Client: The target is the transcription factor S-II-related protein of Acanthamoeba polyphaga mimivirus, possibly a single domain of it: MTTVIEFYISDKEREIVIEQLLEFFPKKKNCKDIEKGIYDFTKQYCKSDNSYLRLAQAIYIDCAKNIMFNLKDENNHTIKKIKKLIDKNKYNAYNLAFLNPEELNKDNWIKIIARKQMTEETLNQMATVEWKPCYACKNTSYHFYQLQTRSADEPMTTFYICKNCMKTYKVNN

The starting design is a 64-residue minibinder: SLREEVRRIREEGLSPLETAIRVADALRARGLMNRYLWPTFFKALREGSEESIEEFYRAVRELQ

Backbone model:
Amino acid sequence: MTTVIEFYISDKEREIVIEQLLEFFPKKKNCKDIEKGIYDFTKQYCKSDNSYLRLAQAIYIDCAKNIMFNLKDENNHTIKKIKKLIDKNKYNAYNLAFLNPEELNKDNWIKIIARKQMTEETLNQMATVEWKPCYACKNTSYHFYQLQTRSADEPMTTFYICKNCMKTYKVNN
Amino acid sequence: SLREEVRRIREEGLSPLETAIRVADALRARGLMNRYLWPTFFKALREGSEESIEEFYRAVRELQ
């Protein structure tokens, strides 16, 4: 018979995260709202599978660190725009923790997400094309596909996946 | 680069579980430890099996 594990994050740890967020947001209310979002997201995530209840602290810390890493990244234009909206009270700071990784840093994650949407089975069924030698392995046979990774009014992005080494090349048309 | 760091960690001769933990730390340093990796990483920590650890490494490779 095992003891029932309940979701728990200490008040002290929560205050530390709020204080760390002050480095990035001048209004403490926004820091509190972001932390409440981190807490609620973690609680919701842990409820999806009871085995995560013992990991609540680790998941909470990972959420907080991921947000702060993106805020510190001077090249992350996606989160800079969101931060400006939060500072102007035009974006609900609570929602920041619920955003997917590609919504926090679009440029960093677009290629990764496009590849993850393809399975090996799907890739084997895709059209192939002969293209320039792969920079990594010199193979010329590729899987080829296009995704809408920008607004609907813009050209689709073409991805070439080397059949030999699986290296992916992004081409904007 | 993440790929080079992961390769170096895997070549250090640590136990499979210790290696996975070190790789997770490298991911955290780059902001890549998130909801896309938690299921496989926590399964690897919980089970410690070669199969669960390889499942985690497959998920990491998909980030590269």

Where does it sit?

Consultant: On a mostly helical surface. Binder W38 and F42 lie against a hydrophobic patch around target I59, binder R28 pairs with target D62, and binder N34, R35 and Y36 gather at target P101. All structures and outcomes here are computed predictions, not measurements.

Client: Does the G31T, M33K, Q64W variant bind more tightly than the start?

Consultant: No, predicted binding is far weaker. In the binder's loop, G31 makes a backbone hydrogen bond to target N66 and M33 rests on target D62, while terminal Q64 has no stable partner. The variant cannot be placed reliably, so the cause is unclear.

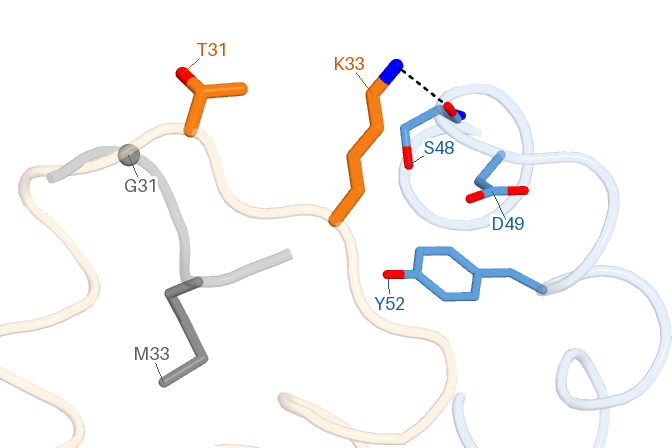
M33K and G31T with target S48, D49 and Y52, old binder overlaid on the new pose; old side chains are gray, new ones orange and target residues blue. Throughout, dashed lines are the polar contacts of just the one model drawn; the text follows the consensus of the predictions, so the two can differ.

Client: Do L32K, Y36R and R46T improve affinity?

Consultant: No, predicted affinity drops sharply. Binder L32 and R46 only graze the target, but Y36, in helix 3, lies against target P101, W109 and I113 and hydrogen-bonds to E102. Losing that ring is a plausible cause, though no dependable pose emerges to support this.

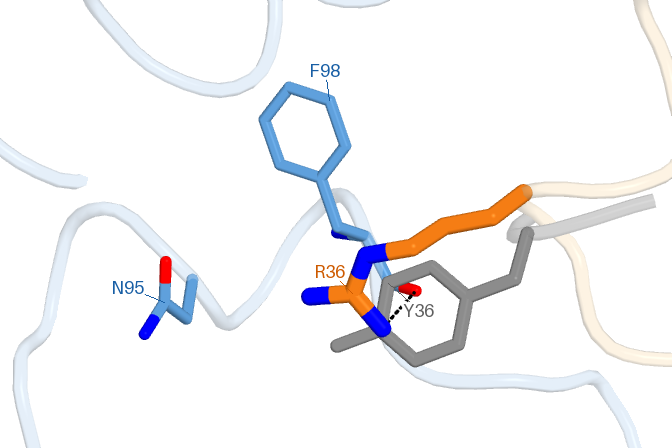
Y36R with target N95 and F98.

Client: Suppose G31Y and W38Y are introduced. What happens to binding?

Consultant: Little change is predicted, so the start stays. In helix 3, binder W38 touches target F41, Y45, I59, D62 and C63. The smaller tyrosine gives up Y45 and I59 but hydrogen-bonds to both D62 and N66. Binder Y31 reaches target F69 and D73, so gains may offset losses.

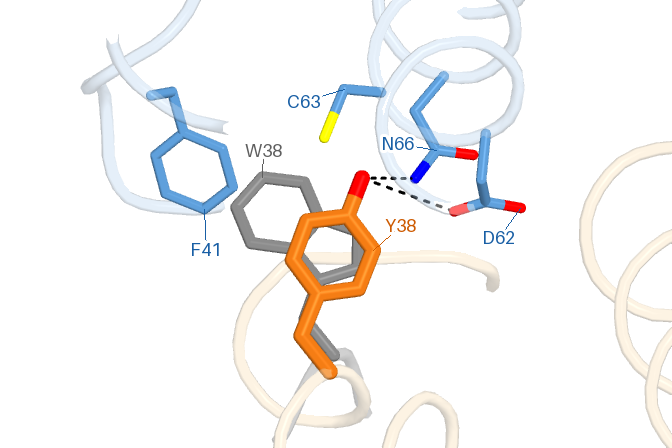
W38Y with target F41, D62, C63 and N66.

Client: With R28Y and P39Y, is the binder stronger or weaker?

Consultant: Much weaker, as modelled. R28Y removes the helix 2 charge that pairs with target D62, and P39Y adds bulk where proline skims target Y45 and Y52. Either could hurt, and the variant's placement is uncertain.

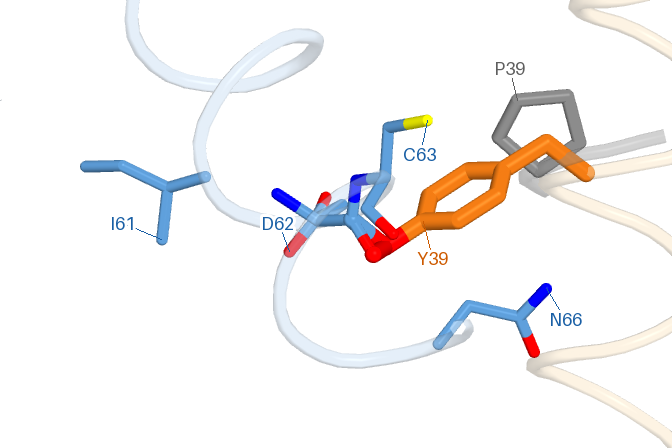
P39Y with target I61, D62, C63 and N66.

Client: Does the A29R, N34S, E62R variant bind more tightly?

Consultant: No, computed binding is weaker. Beforehand, binder A29 brushes target F69, binder N34 meets target P101 and W109, and binder E62 has a backbone hydrogen bond to target R115. Without a trustworthy new pose, no single edit can be blamed.

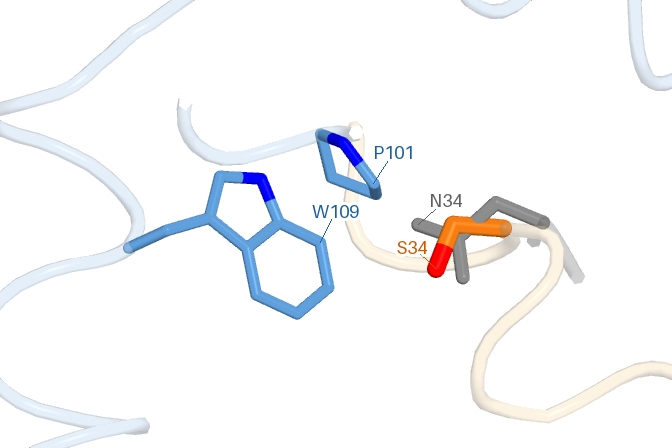
N34S with target P101 and W109.

Client: Is affinity improved by W38R, P39S and E62R?

Consultant: Yes, predicted affinity improves, making this the best design so far. The pose shifts, and binder R38 lies against target F41, P101 and D62, whose negative charge may suit it. Binder S39 only grazes target Y45, and the backbone bond from binder position 62 moves from target R115 to K116. Binder D25 also gains a salt bridge to target K65. The edits' separate effects are unknown, and all carry forward.

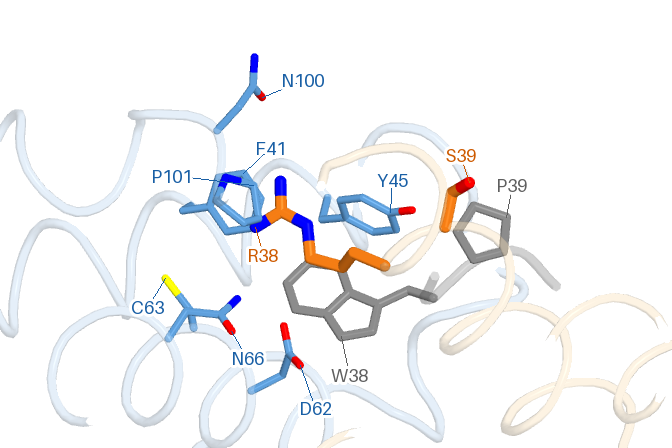
W38R and P39S with target F41, Y45, D62 and P101.

Client: Suppose S1G, P16E and F42D are added. What happens?

Consultant: Binding is expected to weaken greatly. Binder S1 and P16 have no lasting contacts, whereas F42, in helix 3, nestles against target Y45, Y52, I59 and D62. Aspartate seems ill suited to that oily, partly acidic spot, but the variant has no reliable pose to inspect.

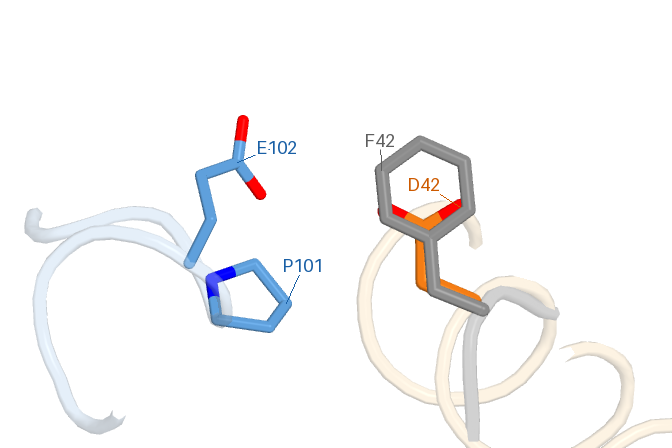
F42D with target P101 and E102.

Client: Do P16E, M33P and F42D make a stronger or weaker binder?

Consultant: Neither; the prediction is comparable, and the edits are not kept. In a shifted pose, binder D42 hydrogen-bonds to target S51 and touches Y52 and L55. Binder E16 forms a salt bridge with target R54, and binder position 33 trades target P101 for W109 and I112. This rearrangement may compensate for the missing ring.

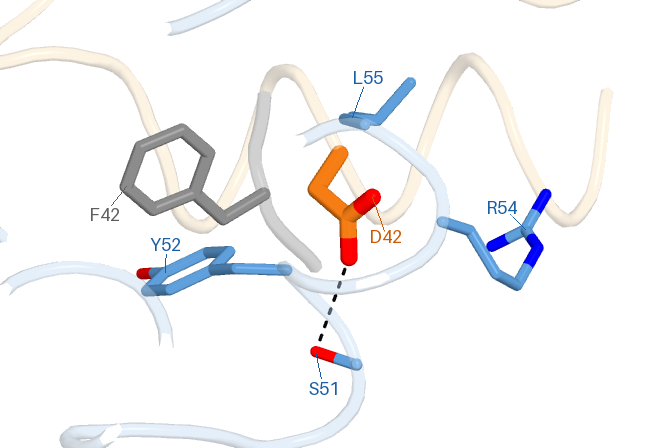
F42D with target S51, Y52, R54 and L55.

Client: Does the S1G, P16E, N34S variant bind more tightly than the best design so far?

Consultant: No, modelled binding is weaker. Here binder E16 finds no steady partner, nor does G1, while S34 keeps asparagine's contacts with target E102 and W109. Binder R30 loses its backbone bond to target N108, and binder M33 leaves target P101, but other contacts form, so the explanation is incomplete.

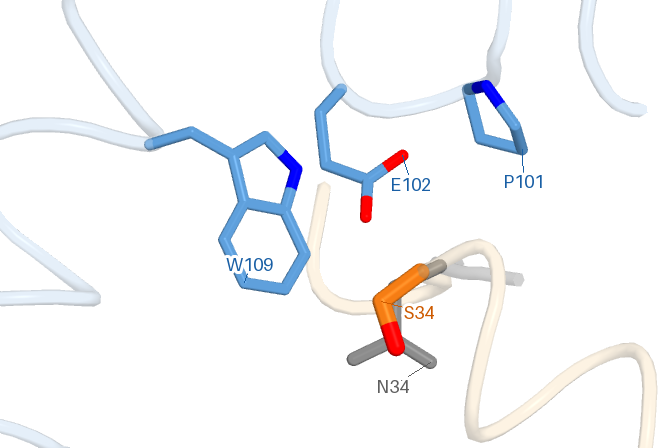
N34S with target P101, E102 and W109.

Client: Do R28L, N34Y and F41Y improve affinity?

Consultant: No, computed affinity falls steeply. Binder L28 still lies against target K65, N66 and F69, but cannot make arginine's salt bridge to D62 or hydrogen bond to N66. Binder Y34 swaps target E102 for T122, and binder Y41 stays marginal. Both steps replacing R28 fare very poorly, suggesting that its polar contacts matter, though neither isolates it.

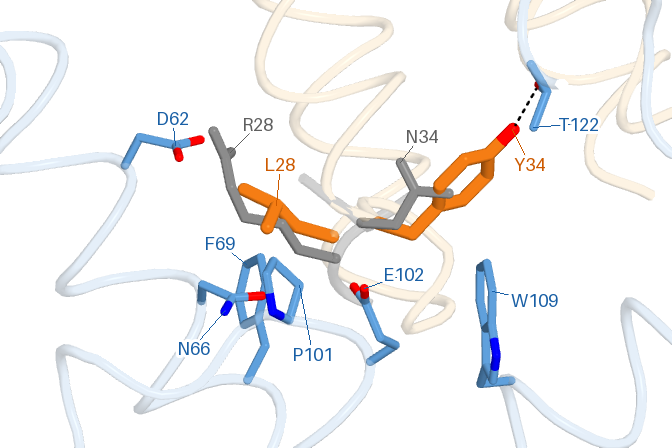
R28L and N34Y with target D62, N66, F69, W109 and T122.

Client: Suppose N34S and Y57L are introduced. How does binding respond?

Consultant: It is predicted to weaken. Binder position 34 still touches target E102 and W109, and position 57, in helix 4, has no stable contact either way. Binder A29 loses target F69 while helix 4 gains target C165 and M166. These contacts do not clearly explain the decline.

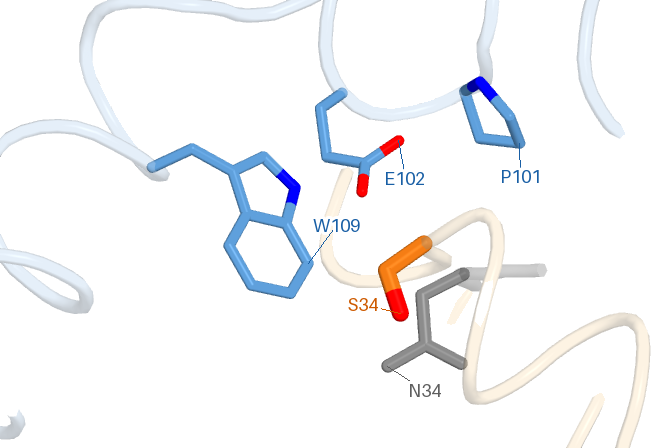
N34S with target P101, E102 and W109.

Client: With P16E, L32I and M33P, is the binder stronger or weaker?

Consultant: Stronger, by prediction, and this becomes the best design so far. The pose shifts, with binder E16 pairing with positively charged target R54 and touching L55. Further along helix 2, L17 and I21 settle against target A58. In the loop, binder position 32 lets go of target I112, while P33 keeps target P101 and adds W109. The same helix 2 gains appear in the earlier step combining P16E and M33P, so the rigid proline may help seat that helix.

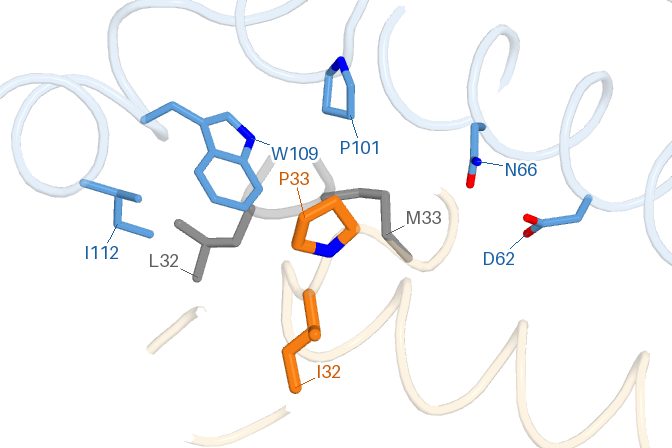
M33P and L32I with target P101, W109 and I112.

Client: Does the S39E, F42V variant bind more tightly?

Consultant: No, predicted binding is weaker. Binder F42 covers target Y52, L55 and I59, whereas the shorter valine meets only S51 and Y52. Binder E39 gains a salt bridge to target K167, which may not repay the lost hydrophobic contact.

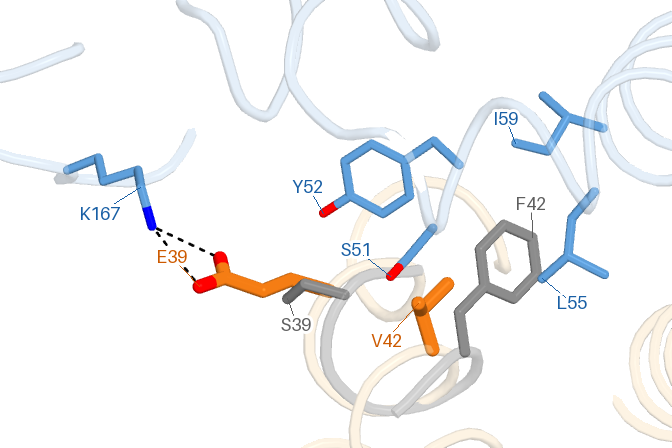
F42V and S39E with target S51, Y52, L55, I59 and K167.

Client: Do R3I, N34S and L45I raise affinity?

Consultant: No, modelled affinity is steady, and the edits are dropped. Binder position 3, in helix 1, remains without a partner, and S34 preserves asparagine's hydrogen bond, which in this pose goes to target D62. Binder I45 sits more snugly on target L55, without evident benefit.

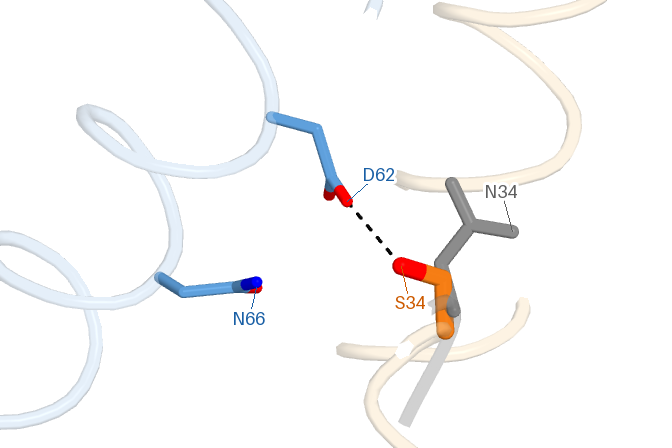
N34S with target D62 and N66.

Client: Suppose R30Y and N34S are made. What happens to binding?

Consultant: It is expected to improve, and both edits are kept. Binder position 30, in helix 2, has no consistent target contact before or after, and position 34 hydrogen-bonds to target D62 either way. The contacts leave the gain unexplained.

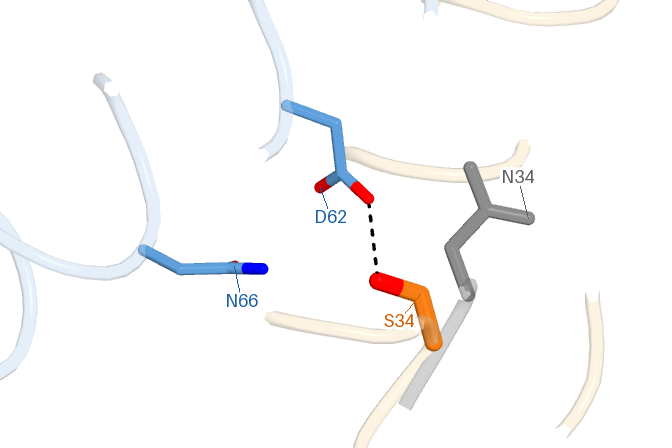
N34S with target D62 and N66.

Client: Which design comes out best overall?

Consultant: The one carrying P16E, R30Y, L32I, M33P, N34S, W38R, P39S and E62R. Its interface is confidently modelled, and its predicted binding is far better than the start's: SLREEVRRIREEGLSELETAIRVADALRAYGIPSRYLRSTFFKALREGSEESIEEFYRAVRRLQ

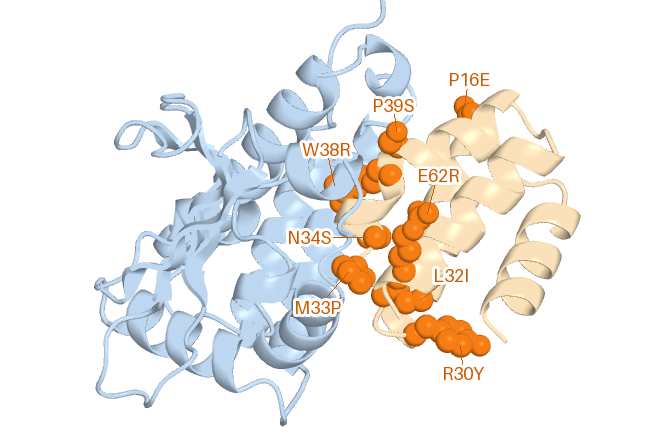
The whole final complex, with the target pale blue, the binder pale orange and side chains that differ from the start as orange spheres.

Client: What does this target want from a binder?

Consultant: The predictions favor positive charges and hydrogen-bond donors around target D62: arginines at binder positions 28 and 38, and a small polar residue at 34. They also favor acids at binder positions 16 and 25, facing target R54 and K65.

For hydrophobic contact, they favor an aromatic ring at binder position 42 against target Y52, L55 and I59, and aliphatic side chains at binder positions 17 and 21 against target A58. Binder P33, R35 and Y36 surround target P101, with the arginine hydrogen-bonding to target L99 and N100 and the tyrosine to target E102.

They argue against replacing binder R28 or Y36, or shrinking F42, although one shifted pose tolerates aspartate there. Because every step combines edits, these preferences are inferences, and they depend on context: P16E and N34S each appear in better, unchanged and worse designs.